Designing an antibody Fv against the bacterial nucleoid-associated protein COB02_09020

The binder covers an acidic surface of COB02_09020, where a helix, a glycine-rich loop and exposed methionines lie together. All structures and binding outcomes here come from computation, not measurement.

Target: MNDQMSKLLKQAQQMQTDMQDKQSRLNDMTFTGSAGGGMAEVVVDGQMNVKSVKIMPEAVDPDDVEMLEDVILAAIQEAQKKASEEKETEMSSVMGGLKIPGLF

Starting binder: VH: EVQLVQSGAEVKKPGASVKVSCKASGFNLDKSSAHWVRQRPGQGLEWIGWIRPHFEYSMFDPKFQGKARITVDASISTAYLELSRLRSDDTAVYYCSRGRLAYWGQGTLVTVSS VL: AVVMTQTPLSLPVTLGQPASISCKSSQSYLNRYRRRSLNWFQQRPGQSPKRLIYLRFKRASGVPDRFSGSGSGTDFTLKISRVEAEDLGVYYCWQRRALRITFGQGTKLEIK

Predicted complex (target, then binder):
Amino acid sequence: MNDQMSKLLKQAQQMQTDMQDKQSRLNDMTFTGSAGGGMAEVVVDGQMNVKSVKIMPEAVDPDDVEMLEDVILAAIQEAQKKASEEKETEMSSVMGGLKIPGLF
Amino acid sequence: EVQLVQSGAEVKKPGASVKVSCKASGFNLDKSSAHWVRQRPGQGLEWIGWIRPHFEYSMFDPKFQGKARITVDASISTAYLELSRLRSDDTAVYYCSRGRLAYWGQGTLVTVSS
Amino acid sequence: AVVMTQTPLSLPVTLGQPASISCKSSQSYLNRYRRRSLNWFQQRPGQSPKRLIYLRFKRASGVPDRFSGSGSGTDFTLKISRVEAEDLGVYYCWQRRALRITFGQGTKLEIK
């Protein structure tokens, strides 16, 4: 095994360990989305599962249920965007540590 | 009986600002949105935006973002539309509406001319 | 952005005859997962808009039963079973999406 191949294997092993560590952190994280100036708040986990929904009583207008539906959807989407961005940030730091000789 | 009464007609020069009022009477609709809609001469309805008073939260059509501001004074049951940097093509009748667009004011003509 | 397209833009009618106005949403497949309420305004000449049909098929208070709304998905229709002189004016469809309101262009109902 030449020195270049051995170095690549060590880098790949470290990347695997770093990815497992970051995935474990993500599994324990939560992300909060809010919409409508505080009408609704939604919490998701790192796997995008919805953990809670809170709706302020003052947000409820029985004559305009569609507005509340849109607010809740916006809160979910914000929470999921935060989770996705954190996942990308964590994975990018691992990938940035991998150097492949001759790849450029 | 629910009534929405708007302020009177305005004549403005290009570059000025205008503030139109809309007073609700009959009962207070604090939990409902207040909307502003305009209608330029011979044209259809254009939605400007809305406010949810309790949350001080507003949303605008993109072409009015940064140009329109909507506020509510709940103590006197009055919603306001403020438009800045007026142009001649802002000449229109401006309507307020409440209760998911169920109640409408009489409209306020804003004329922008040099 | 959602576009509401009304057809026709001008509808000449004979009093006593039926009239039909179409409204089509440009919405993507997301409408397949959410039923959106379609609403109709009537604006008589020189007057403010007036709620006519809401929640797709419900008539507002004081609206005669000759008016009916129907449709689903992206295609909706306002029907007048027998046009009367008081029905002349402009009709707008509208929907709420993403906390914003979108109007159709309007359909002018006028005597032939």

Numbering is sequential along each chain. Binder residues carry HC (heavy chain) or LC (light chain), and unprefixed residues are the target's. Initially, HC CDR-H2 covers G36 to M39 and M56 to A59, while arginines from both chains pair with D64, E66 and D70. Each design is compared with the baseline, the best one so far.

1. The predicted verdict on K to L at HC position 31 with R to N at LC position 97 is improved binding. In CDR-H1, HC K31 only grazes D61, whereas leucine rests against E58. In CDR-L3, LC R97 brushes D70, and asparagine makes no lasting contact. Elsewhere, HC S32 gains a hydrogen bond to D61, HC R98 a salt bridge to D63, and LC R34 contact with L73. Neither substitution can take sole credit, and both carry forward.

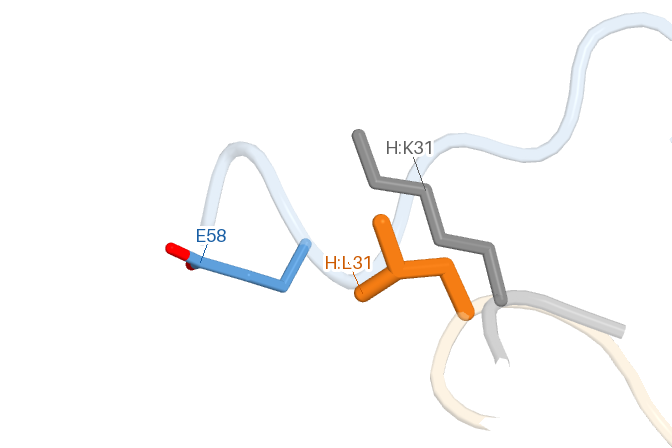
K to L at HC position 31 beside E58, with the old side chain gray, the new one orange and target residues blue. These views use one predicted model apiece and draw its polar contacts as dashes; the text follows the consensus of the predictions, so the two can differ.

2. Introduced together, R to Q at LC position 36 and L to G at LC position 99 are a large predicted setback. The baseline's LC R36, in CDR-L1, forms salt bridges with E66 and D70, and LC L99 lies against D70 and V71. The variant cannot be placed reliably. Losing the charge, the hydrophobic bulk or both could be responsible.

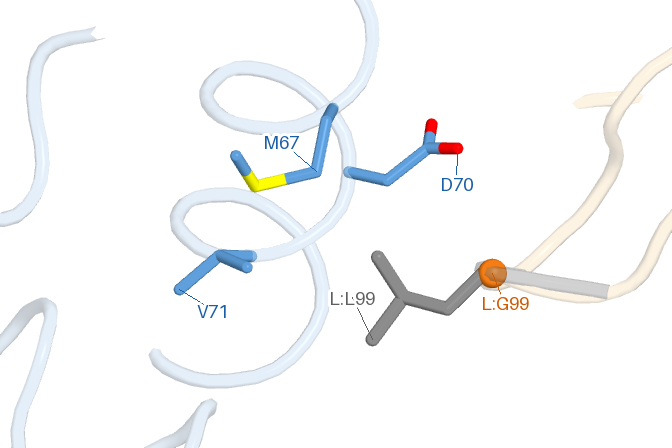
L to G at LC position 99, overlaid on the earlier pose, with M67, D70 and V71.

3. Predicted binding after S to T at HC position 33 and A to L at LC position 98 is improved. Serine only skims D64, but threonine meets M67. Alanine hardly reaches D70, but leucine covers L73 and A74, and the backbones of LC L98 and LC L99 now hydrogen-bond to D70. Added nonpolar contact plausibly outweighs the lost bonds from HC S32 to D61 and HC R52 to A59, and LC R34's lost contact with L73. The pair joins the baseline.

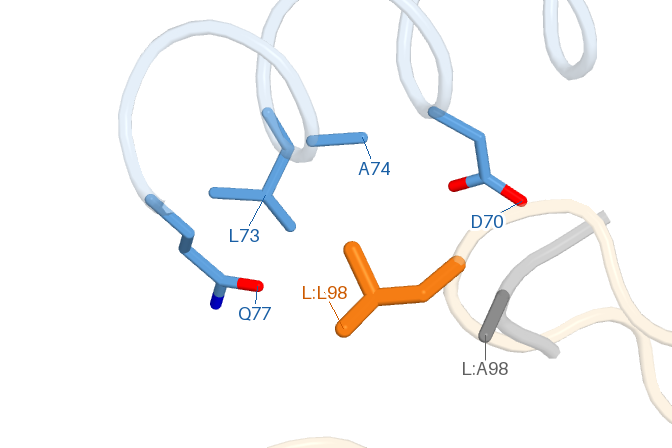
A to L at LC position 98, with D70, L73, A74 and Q77.

4. Against this baseline, S to N at HC position 32 lowers predicted affinity. Asparagine presses against D61, which serine only brushes, and HC R100 loses its salt bridge to E66. Closer contact need not help, though the cause of this drop is unclear. Serine stays.

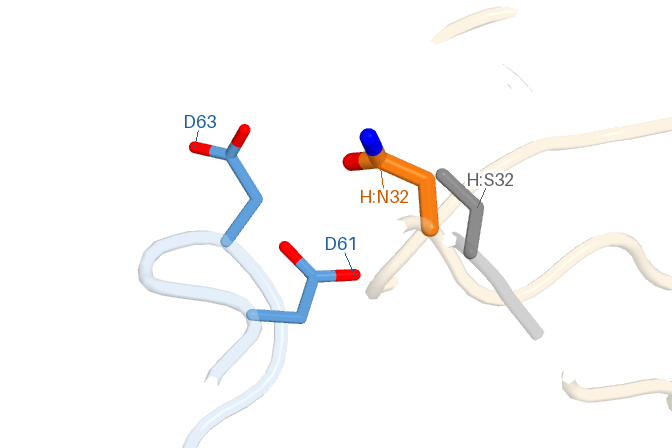
S to N at HC position 32, with D61 and D63.

5. There is reason to expect that F to Y at HC position 55 with Y to W at HC position 57 makes binding much weaker. HC F55 nestles among G38, M39, M56, E58 and A59; tyrosine loses G38 and A59. HC Y57 lies over G36 and G37; tryptophan gives up G37 and reaches M39 and V71. Glycines expose backbone that a ring can lie flat against, and the larger rings may spoil that fit.

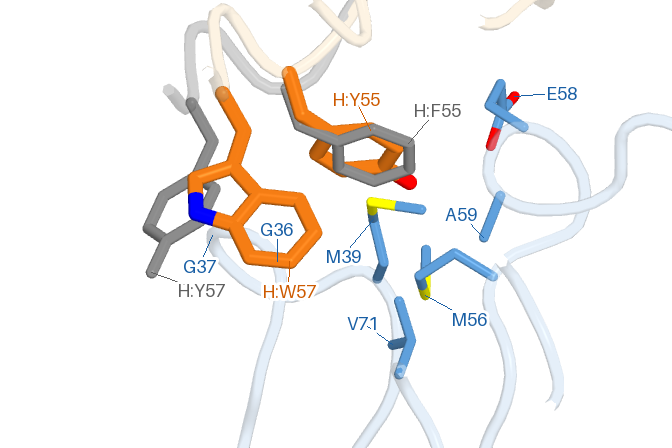
F to Y at HC position 55 and Y to W at HC position 57, with G36, G37, M39, M56, E58, A59 and V71.

6. If H to Q at HC position 54 and L to V at LC position 99 go ahead, the baseline is predicted to remain by far the better binder. Glutamine keeps histidine's contact with E58. The shorter valine holds D70 but loses V71, and LC L98 loses its backbone bond to D70. This suggests that leucine's reach matters, although glutamine may share the blame.

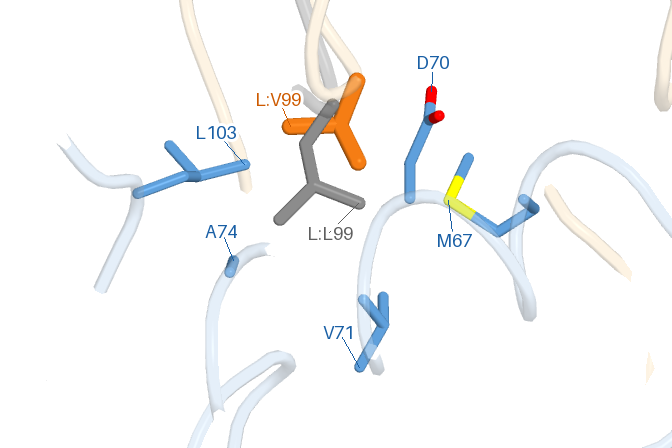
L to V at LC position 99, with M67, D70, V71 and A74.

7. The predicted verdict on H to Y at HC position 54 is essentially unchanged binding. Either ring leans on E58, so the site appears to tolerate a larger aromatic. LC S37 gains a hydrogen bond to E66 without evident benefit, and histidine stays.

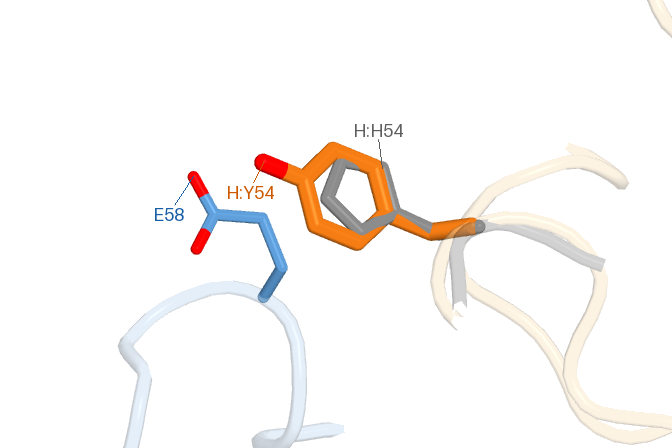
H to Y at HC position 54, beside E58.

8. Introduced alone, Y to K at HC position 57 is a large predicted setback. Tyrosine covers G36 and G37, while the lysine variant yields no trustworthy placement. A flexible, charged chain is probably a poor replacement for a ring here, since these glycines offer no charged partner.

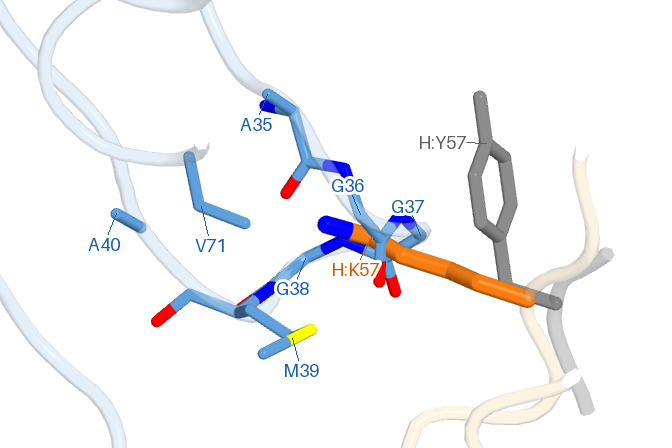
Y to K at HC position 57, overlaid on the earlier pose, with A35 to A40 and V71.

9. Predicted binding after L to I at HC position 31 is reduced. Both isomers contact E58, so the contacts do not explain the difference. Isoleucine branches closer to the backbone and may sit less comfortably in the loop.

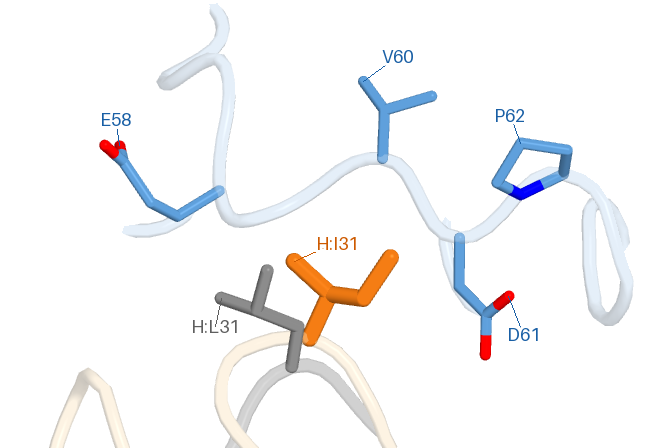
L to I at HC position 31, with E58, V60, D61 and P62.

10. Relative to the baseline, L to N at HC position 31 sharply lowers predicted affinity. Asparagine only grazes E58 and D61, and a salt bridge gained between LC R36 and D70 does not compensate. Leucine likely suits the nonpolar stem of E58 better than a polar amide does.

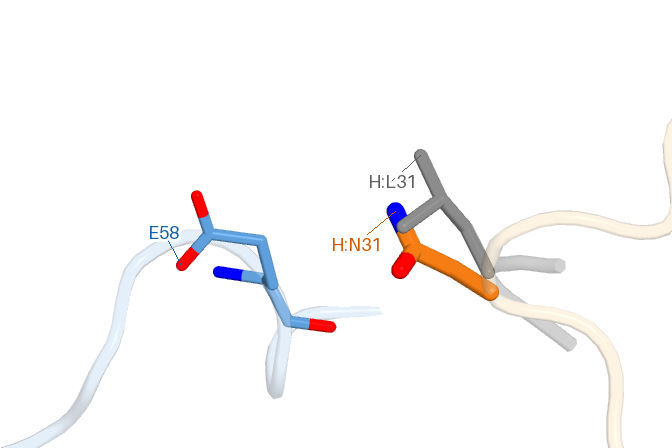
L to N at HC position 31, beside E58.

11. We can expect R to K at HC position 52 with G to Y at HC position 99 to make binding much weaker. Lysine keeps M39 and adds M67, but lacks arginine's hydrogen bond to the E58 backbone. In CDR-H3, tyrosine bonds to D63 where glycine merely skims D64, and HC R100 parts from E66. The missing backbone bond or the bulk replacing a flexible glycine could each be costly.

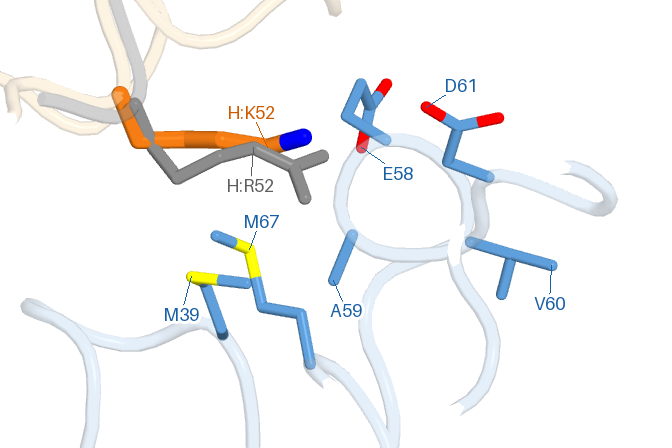
R to K at HC position 52, with M39, E58 to D61 and M67.

12. If F to M at HC position 55 goes ahead, the baseline remains the better predicted binder. Methionine retains M39, M56, E58 and A59 but misses G38, as tyrosine does in design 5. Polar contacts also shift, with HC R52 gaining D61 and HC R100 losing E66. Phenylalanine's flat, nonpolar ring seems to fill this site best.

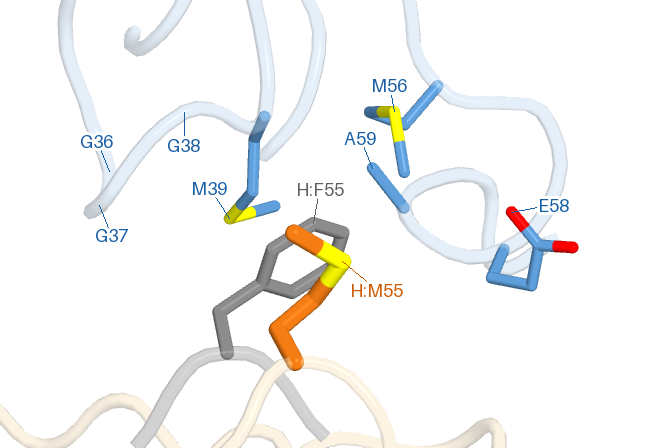
F to M at HC position 55, with G36 to M39, M56, E58 and A59.

13. The predicted verdict on L to D at HC position 31 with L to I at LC position 98 is greatly reduced binding. Aspartate loses hold of E58, perhaps because like charges repel. Isoleucine keeps L73 and the backbone bond to D70 but loses A74. New polar contacts from LC R36 and LC S37 do not rescue the pair.

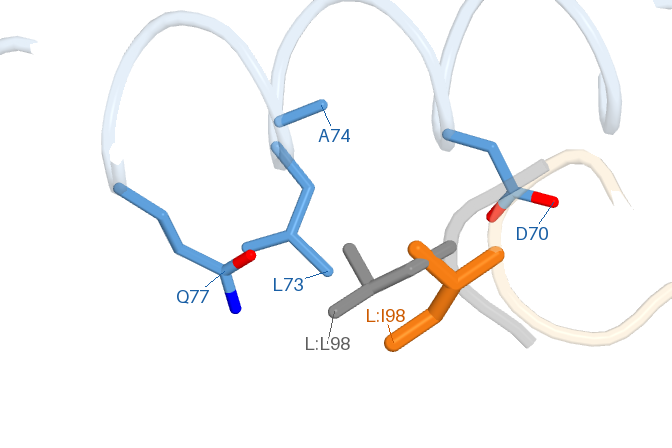
L to I at LC position 98, with D70, L73, A74 and Q77.

14. Introduced into CDR-H3, R to H at HC position 100 is a large predicted setback. Histidine stays against D64 and adds a hydrogen bond to it, but lacks arginine's salt bridge to E66. LC L98 also slips off L73, while other contacts form elsewhere. These mixed changes do not single out a cause.

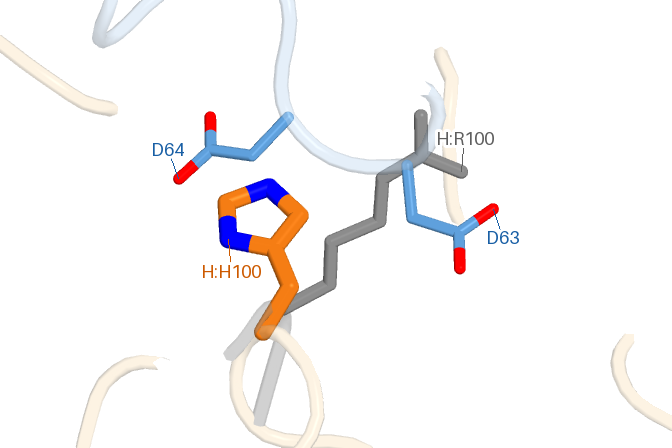
R to H at HC position 100, with the old binder overlaid on the new pose, beside D63 and D64.

15. Predicted binding after R to P at HC position 100 is improved. Proline keeps contact with D64 and gives up the E66 salt bridge, so that bridge is evidently dispensable. LC R96 now pairs with E66, LC S37 hydrogen-bonds to it, and HC R98 gains a salt bridge to D61. Proline's compact, rigid ring may shape the loop in a way that arginine and histidine do not. It is kept.

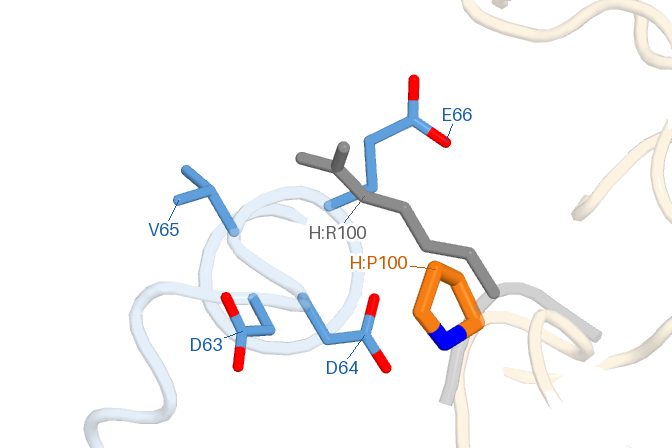
R to P at HC position 100, with D63 to E66.

Design 15 is the best overall, combining its proline with the substitutions of designs 1 and 3. It is predicted to bind far better than the start, with moderate confidence in the modelled interface.

Final binder: VH: EVQLVQSGAEVKKPGASVKVSCKASGFNLDLSTAHWVRQRPGQGLEWIGWIRPHFEYSMFDPKFQGKARITVDASISTAYLELSRLRSDDTAVYYCSRGPLAYWGQGTLVTVSS VL: AVVMTQTPLSLPVTLGQPASISCKSSQSYLNRYRRRSLNWFQQRPGQSPKRLIYLRFKRASGVPDRFSGSGSGTDFTLKISRVEAEDLGVYYCWQRNLLRITFGQGTKLEIK

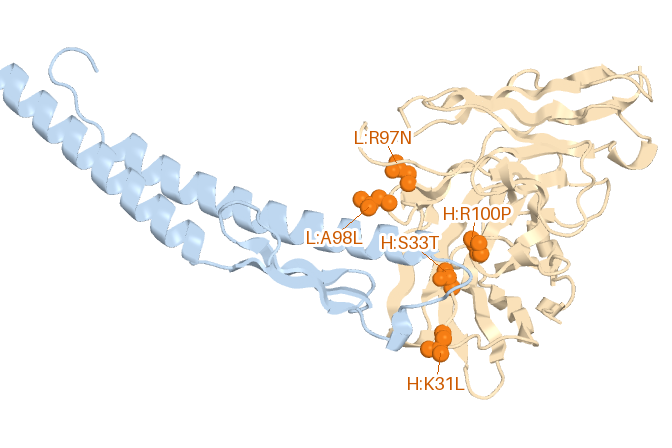
The final complex, with the target pale blue, the binder pale orange and side chains that differ from the start as orange spheres.

The predictions favor close-fitting nonpolar side chains supported by well-placed arginines. The glycine loop and the M39 region suit HC F55 and HC Y57, while E58 suits HC L31, a backbone bond from HC R52, and histidine or tyrosine at HC position 54. HC T33 and HC W50 cover M67, and LC L98 and LC L99 span the helix from D70 to A74. HC R98, LC R34 and LC R96 pair with the acids, while D64 favors proline at HC position 100.

The predictions discourage isoleucine, asparagine or aspartate at HC position 31, asparagine at 32, methionine at 55, lysine at 57 and histidine at 100. Enlarging the rings at HC positions 55 and 57 and replacing the CDR-L3 leucines also look risky, though that evidence comes only from paired substitutions. Even on this acidic surface, shape appears to matter as much as positive charge.